# Designing a Minibinder for a Bacteroides Dehydratase

The binder covers a surface of 3-hydroxylacyl-ACP dehydratase from Bacteroides where helices, loops and strands meet, mixing nonpolar side chains with polar and charged ones.

Target sequence: MLLDNFYTILSSELSDSTAWIIQIELNPGHPVYQGHFPGHPVVPGVCLLQLIKECVEDIRQQKLQVAQVSSCKFLSAINPIVTPYISVALTFKETGEGILQLQAEGTVKEGIVKENIVKENSVKEYTIEENSVEENTVKNECFIKLKAALTPTV

Starting minibinder, 68 residues: MKEIKTEKQLRKELESGKVKEYIVIATIAQVPEGDKIFNVLLEVLEKEDISIFLDFEDGIWYLIAKIH

Computed backbone of the complex, before any changes:
């Protein structure tokens, strides 16, 4: 896979009968960041789509492909060195014929407690958490919204 | 179907309107340009009926777009 060792799934939980919440750690050492971008790593949008698809495959234990993107909005850039922990919320439902209608949202995970630099920068409490509050009044910032159809592959 | 290698190439093809099916085949080193191409296709999605297929296989990713 192009995304070999790109991320690690930390947890996967069904939040209610229709939504899955996946906690993810990104690998800032992945080779893709050598070109995207030198000195300024940013998670590529196409890699986010592949990551989301792979999360659904893991839940379903089924190989899938992105058959049609209905909507995809990138709301902010993610630097995997600064914010390596993200959360993906997945809602999908089969509409017959094996097609899955997917809605996905990615958010930066609040509470990076073991970070080396955030503690120095924050002094007394985690500054990144405070800045997140500033941006969205306490909530994690959504960085991607996706609507797509996924179909089985052989 | 026309292979697209750069954002500039895609924008030129879209202006002409003669090609309706595109494919990108990319390795890890080519992801930065591929991501630019994908963003242009998302601009098209806002205005037109377009199907986008994306898959990753054996260190190569494929993006196929069809404008209807």
């Amino acid at each position: 896979m192009l995304l070999d060792n790109f991320y690690t799934i930390l947890s996967s939980e069904l939040s209610d009968s229709t939504a899955w919440i996946i906690q993810i750690e990104l690998n800032p050492g992945h080779p893709v960041y050598q070109g995207h971008f030198p000195g300024h790593p940013v998670v590529p949008g196409v890699c986010l789509l592949q990551l989301i698809k792979e999360c659904v495959e893991d839940i379903r234990q089924q190989k899938l492909q992105v058959a049609q993107v209905s909507s995809c909005k990138f709301l902010s850039a993610i630097n995997p060195i600064v914010t390596p922990y993200i959360s993906v919320a997945l809602t999908f439902k089969e509409t017959g014929e094996g097609i899955l209608q997917l809605q996905a949202e990615g958010t930066v995970k609040e509470g990076i407690v073991k970070e080396n630099i955030v503690k120095e920068n924050s002094v007394k409490e985690y500054t990144i958490e405070e800045n997140s509050v500033e941006e969205n009044t306490v909530k994690n910032e959504c960085f991607i919204k996706l609507k797509a159809a996924l179909t089985p592959t052989v | 179907m026309k292979e697209i290698k750069t954002e500039k190439q895609l924008r030129k093809e879209l202006e002409s309107g003669k090609v309706k099916e595109y494919i990108v085949i990319a390795t890890i080193a080519q992801v930065p340009e591929g991501d630019k191409i994908f963003n242009v296709l998302l601009e098209v999605l806002e205005k037109e009926d377009i199907s986008i297929f994306l898959d990753f296989e054996d260190g190569i990713w494929y993006l196929i777009a069809k404008i209807h």

All structures and binding changes here are computed predictions, not measurements. Each mutant is made from and compared with the parent, the best design so far. Residues belong to the binder unless marked as the target's.

## 1. Leu45→Tyr

Problem: What does Leu45→Tyr do in the binder's second helix?

Solution: The mutant ranks lower. Tyrosine keeps leucine's contacts with target Val69 and Ser70 and adds a hydrogen bond to that valine's backbone, so the contacts leave the decline unexplained.

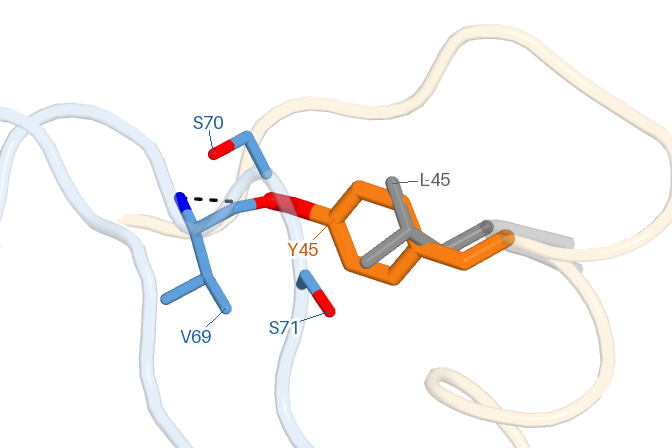
Leu45→Tyr beside target Val69, Ser70 and Ser71, with the old side chain gray, the new one orange and target residues blue. In every panel, a dashed line is a polar contact in that particular model; the text goes by what most predictions agree on, which may be fewer bonds.

## 2. Ile28→Tyr

Problem: How does the loop swap Ile28→Tyr fare?

Solution: The modelled interface deteriorates sharply. Isoleucine rests against target Leu2 and Val32, whereas the mutant cannot be placed reliably. The ring may be too bulky here.

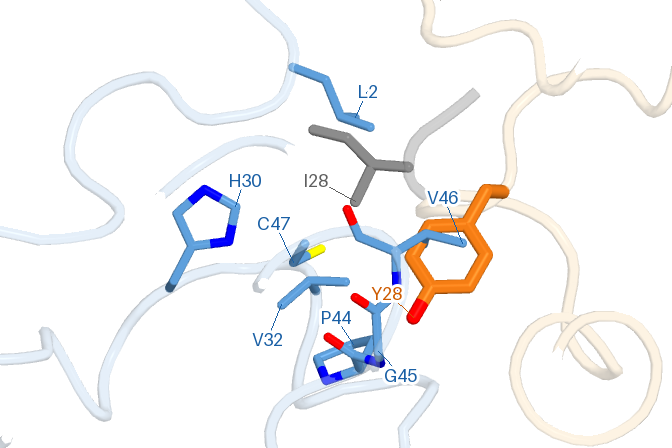
Ile28→Tyr overlaid on the parent's pose, near target Leu2, His30 and Val32.

## 3. Asp35→Lys/Leu42→Gln/Phe53→Val/Asp55→Asn

Problem: What follows from Asp35→Lys/Leu42→Gln/Phe53→Val/Asp55→Asn, spanning the second helix and second strand?

Solution: The mutant ranks far lower, and its position is uncertain. Asp35 hydrogen-bonds to the backbone of target Gly45 and Val46, an acceptor role lysine presumably cannot fill. The other swaps also alter contacting residues, so blame cannot be assigned.

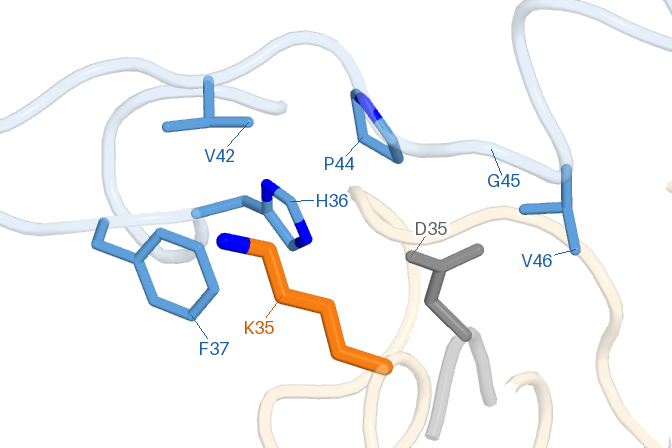
Asp35→Lys overlaid on the parent's pose, near target Pro44, Gly45 and Val46.

## 4. Asn39→Met

Problem: What does Asn39→Met do in the second helix?

Solution: The modelled interface improves, and this mutant becomes the parent. Asparagine only grazes target Phe74, while methionine lies against it, suggesting that the ring prefers a nonpolar neighbor. Elsewhere, Ile52 gains a backbone hydrogen bond to target Gln68, and Leu54 shifts its packing from target Val46 to Val66.

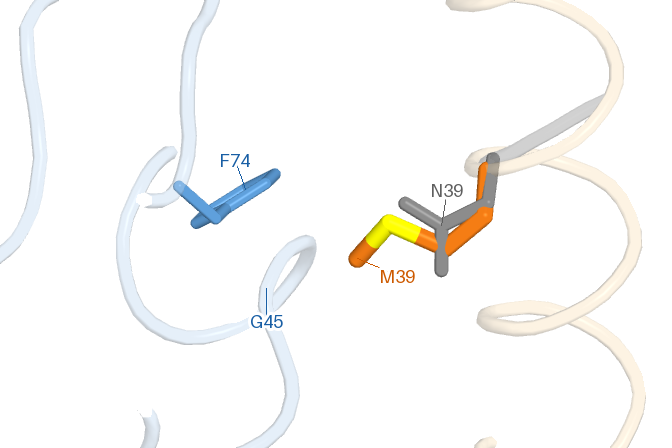
Asn39→Met beside target Gly45 and Phe74.

## 5. Ile28→Pro/Ser51→Asn/Leu54→Phe

Problem: How does Ile28→Pro/Ser51→Asn/Leu54→Phe, in the loop and second strand, affect the complex?

Solution: It is predicted to destabilize the complex greatly. In the parent, Ile28 touches target Val32, Ser51 brushes target Gln68, and Leu54 meets target Val66. No dependable arrangement emerges to show which swap matters.

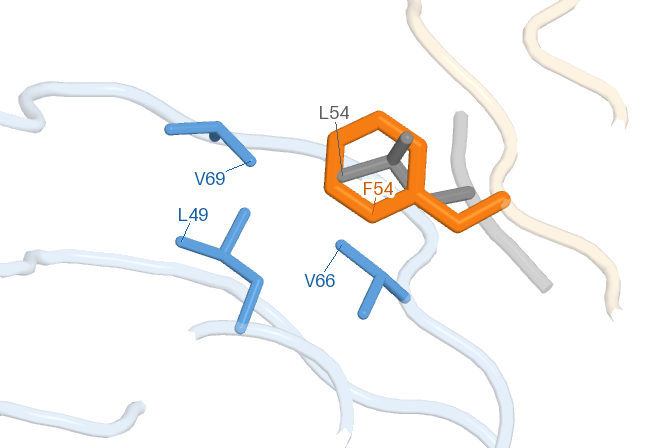
Leu54→Phe beside target Leu49, Val66 and Val69.

## 6. Phe38→Ile

Problem: What happens with Phe38→Ile in the second helix?

Solution: The modelled interaction gets much weaker, leaving the binder's placement unresolved. Phenylalanine spans target Val46, Leu49 and Phe74. Isoleucine is also nonpolar, but probably too short to cover that patch.

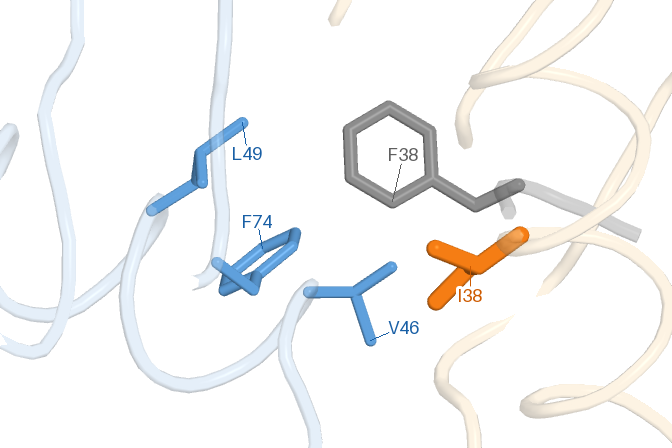
Phe38→Ile overlaid on the parent's pose, near target Val46, Leu49 and Phe74.

## 7. Ser51→Asn

Problem: How does Ser51→Asn fare alone?

Solution: It ranks far lower, with no reliable bound structure. Serine's marginal contact with target Gln68 does not explain so large an effect.

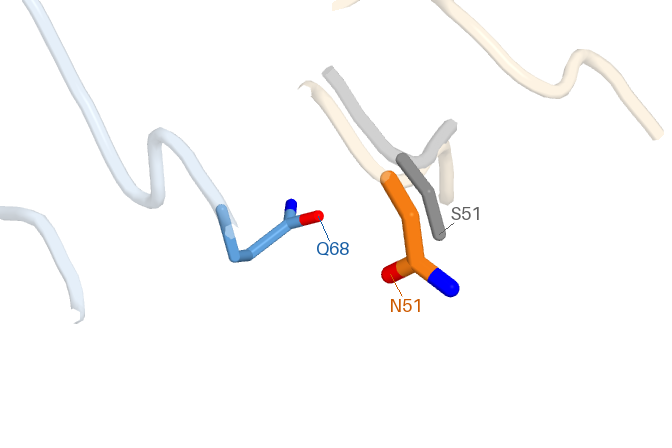
Ser51→Asn overlaid on the parent's pose, near target Gln68.

## 8. Asp55→Asn

Problem: How does Asp55→Asn fare alone?

Solution: It ranks about level with the parent, which stays. The neutral amide loses the salt bridge to target Lys53 but still leans on target Gln65, suggesting that this charge pair contributes little.

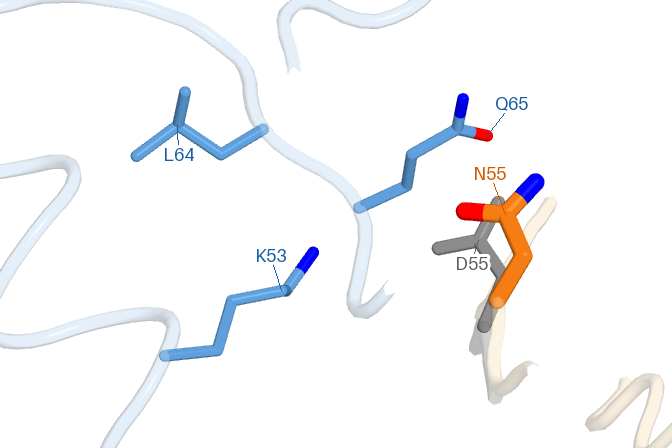
Asp55→Asn beside target Lys53 and Gln65.

## 9. Pro32→Glu

Problem: What does Pro32→Glu do early in the second helix?

Solution: It is predicted to diminish binding greatly. Proline fits against target Gly35 and His36, while glutamate meets target His36 and Phe37, and Phe56 loses target Leu3. A compact, rigid ring may suit this target loop better than a flexible, charged chain.

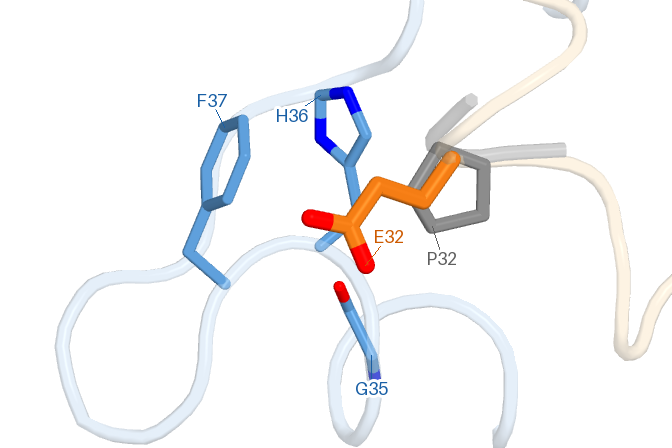
Pro32→Glu beside target Gly35, His36 and Phe37.

## 10. Lys47→Glu/Leu54→Phe/Phe56→Tyr

Problem: What follows from Lys47→Glu/Leu54→Phe/Phe56→Tyr?

Solution: The modelled interaction gets stronger, and all three swaps carry forward. In the strand, Phe54 keeps its packing and backbone pairing with target Val66 and also reaches target Leu49 and Gln50. Tyr56 retains target Leu3 and Gln50, adding packing against target Leu2 and a hydrogen bond to its backbone.

Helix position 47 makes no lasting contact either way. The aromatic swaps are thus the likelier contributors, though neither is isolated.

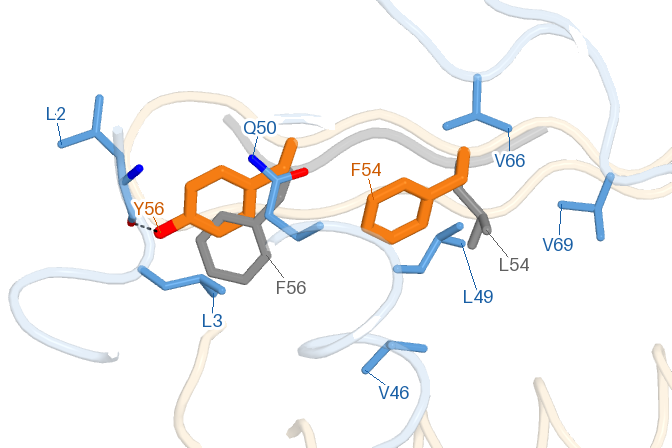
Leu54→Phe/Phe56→Tyr among target Leu2, Leu3, Leu49, Gln50 and Val66.

## 11. Ile28→Tyr/Leu42→Arg/Ile52→Val/Phe54→Glu

Problem: How does Ile28→Tyr/Leu42→Arg/Ile52→Val/Phe54→Glu compare with the parent?

Solution: The modelled interface deteriorates severely, and no trustworthy placement remains. Charges replace Leu42, beside target Cys72 and Phe74, and Phe54, beside target Leu49 and Val66. Burying them is probably costly, although Ile28→Tyr alone already fares badly in an earlier parent.

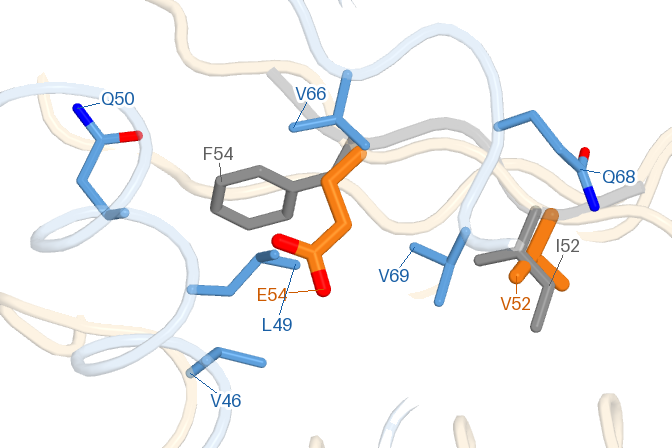
Ile52→Val/Phe54→Glu overlaid on the parent's pose, near target Leu49, Val66 and Val69.

## 12. Ile28→Met/Leu42→Phe/Ile50→Val/Phe53→Tyr

Problem: What happens with Ile28→Met/Leu42→Phe/Ile50→Val/Phe53→Tyr?

Solution: The mutant ranks far lower. Phe42 extends to target Leu49 and Val69, but Phe38 loses target Gly45, Leu49 and Phe74, so the rings may compete for space. Position 50 also loses its backbone hydrogen bond to target Gln68, while Tyr53 gains a hydrogen bond to target Gln65. These effects cannot be separated.

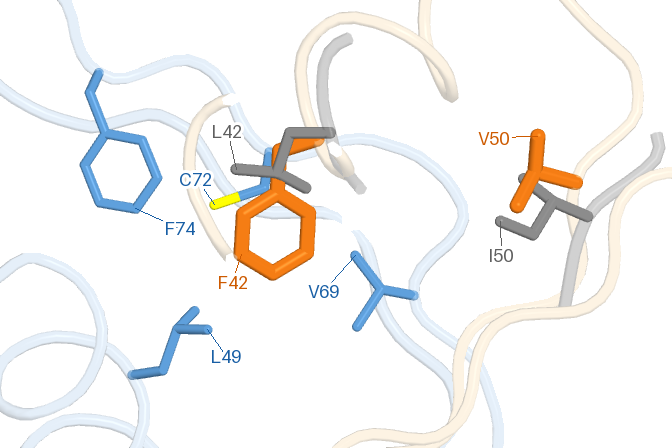
Leu42→Phe/Ile50→Val with target Leu49, Val69, Cys72 and Phe74.

## 13. Ile28→Pro

Problem: What does Ile28→Pro do by itself?

Solution: The modelled interaction gets weaker. Proline gives up the contact with target Val32, and new packing by Trp61 against target Leu2, Cys47 and Gln50 apparently does not compensate.

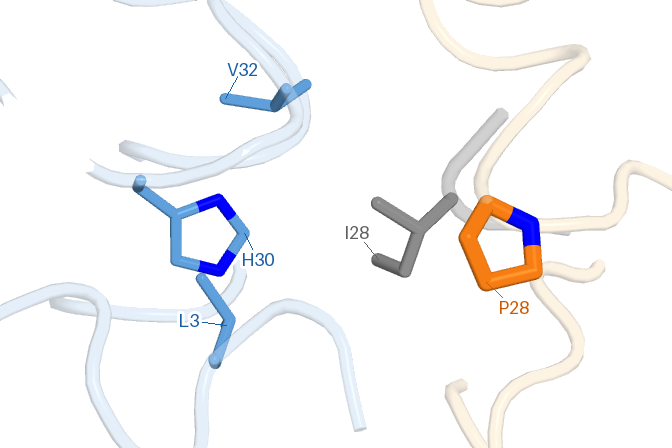
Ile28→Pro near target Leu3, His30 and Val32.

## 14. Ile28→Pro/Gly34→Leu/Met39→Phe/Ser51→Asn

Problem: How does Ile28→Pro/Gly34→Leu/Met39→Phe/Ser51→Asn fare?

Solution: The combination is predicted to boost binding and becomes the parent. In the helix, Leu34 reaches target Val46 where glycine has no steady contact, and Phe39 takes over methionine's place against target Phe74. Asn51 hydrogen-bonds to target Gln68 and the backbone of target Ala67, while Pro28 again loses target Val32.

Ile28→Pro and Ser51→Asn each rank lower alone, so their effects may depend on context or be outweighed by the helix packing. No single swap can take the credit.

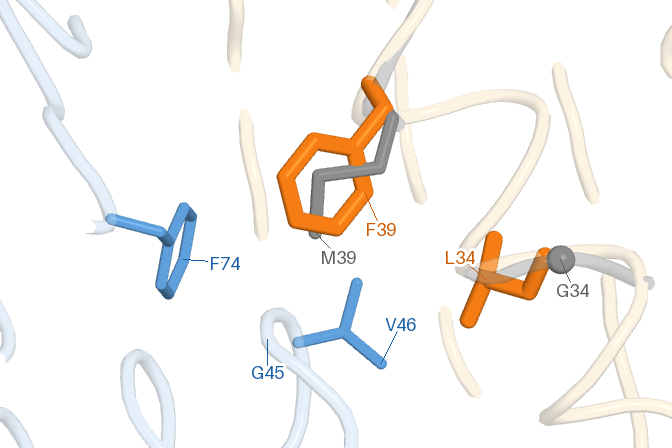
Gly34→Leu/Met39→Phe beside target Gly45, Val46 and Phe74.

## 15. Phe38→Val

Problem: How does Phe38→Val affect the complex?

Solution: It is predicted to destabilize the complex. Valine keeps target Val46 but loses target Gly45, Leu49 and Phe74. As with isoleucine, a short branched chain seems to lack the ring's reach.

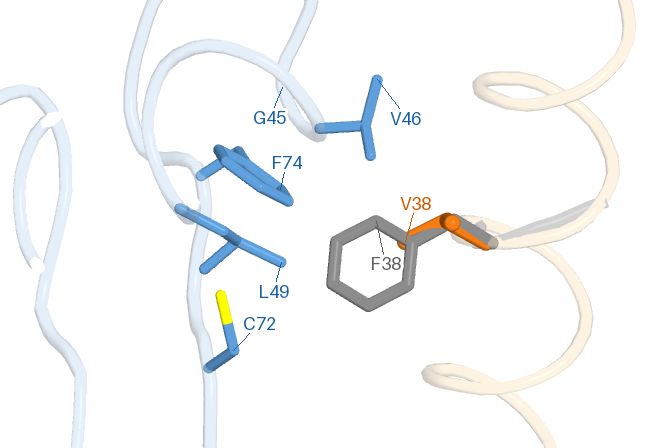
Phe38→Val among target Gly45, Val46, Leu49 and Phe74.

## 16. Pro32→His/Leu42→Trp/Phe54→Tyr/Asp55→Thr

Problem: What follows from Pro32→His/Leu42→Trp/Phe54→Tyr/Asp55→Thr?

Solution: The modelled interface deteriorates greatly. His32 loses target Gly35, Trp42 loses target Phe74, and the salt bridges from positions 46 and 55 to target Lys73 and Lys53 disappear. New hydrogen bonds, from Trp42 to the target Cys72 backbone and from Tyr54 to target Gln50, seem unable to offset the combined losses.

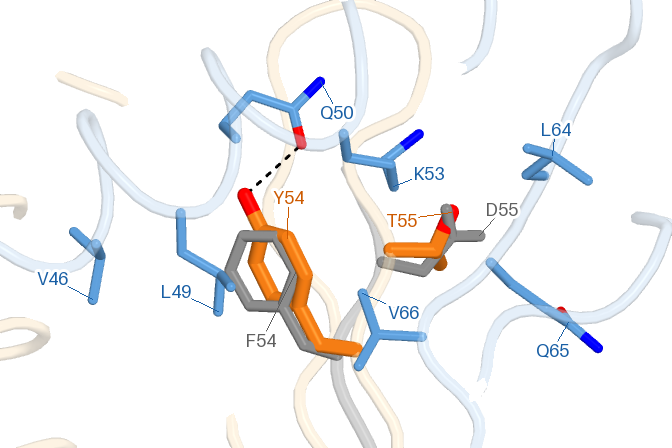
Phe54→Tyr/Asp55→Thr beside target Gln50, Lys53, Gln65 and Val66.

## 17. Pro32→Val/Phe38→Gln/Phe53→Tyr/Glu57→Arg

Problem: What happens with Pro32→Val/Phe38→Gln/Phe53→Tyr/Glu57→Arg?

Solution: The mutant ranks lower. Polar Gln38 retains only target Val46, Val32 loses target Gly35, and Arg57 forfeits the salt bridge to target Lys63. Any of these could outweigh Tyr53's new hydrogen bond to target Gln65.

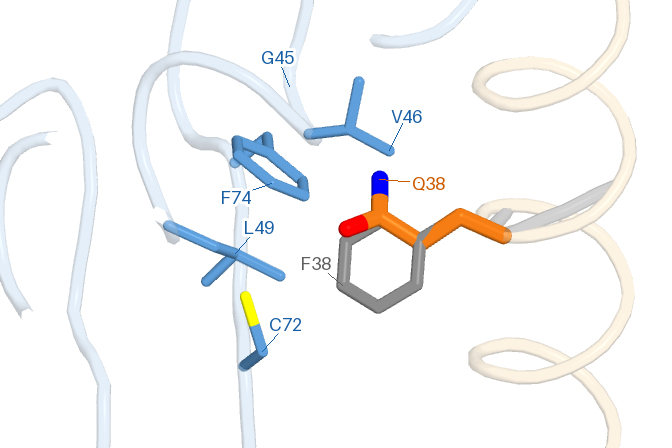
Phe38→Gln among target Val46, Leu49 and Phe74.

## The final design and what the target wants

Mutant 14 is the overall best and ranks far higher than the start. It carries Ile28→Pro/Gly34→Leu/Asn39→Phe/Lys47→Glu/Ser51→Asn/Leu54→Phe/Phe56→Tyr.

Final sequence: MKEIKTEKQLRKELESGKVKEYIVIATPAQVPELDKIFFVLLEVLEEEDINIFFDYEDGIWYLIAKIH

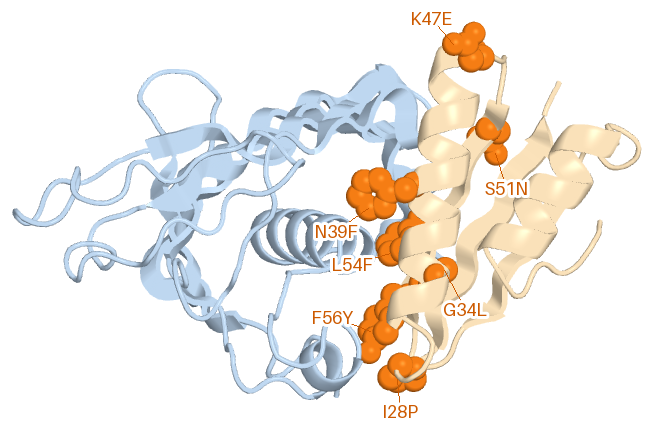
The final complex, with the target pale blue, the binder pale orange and side chains that differ from the start as orange spheres.

The predictions favor a helix with a largely nonpolar face over target Val46, Leu49 and Phe74: phenylalanine at 38, methionine or phenylalanine at 39 and, on less direct evidence, leucines at 34 and 42. Pro32 fits the target's loop, and Asp35 hydrogen-bonds to target backbone.

Alongside, they favor a strand whose Ile52 and Phe54 pair with the backbone of target Val69 and Val66, with aromatic rings at 54 and 56 against target Gln50. The charge at 55 appears dispensable.

They disfavor smaller side chains at 38, tyrosine at 28 or 45, and glutamate at 32. From combined swaps only, they also caution against lysine at 35, bulky or polar residues at 42, and a charge at 54. Added hydrogen bonds appear to be a poor trade for lost nonpolar packing.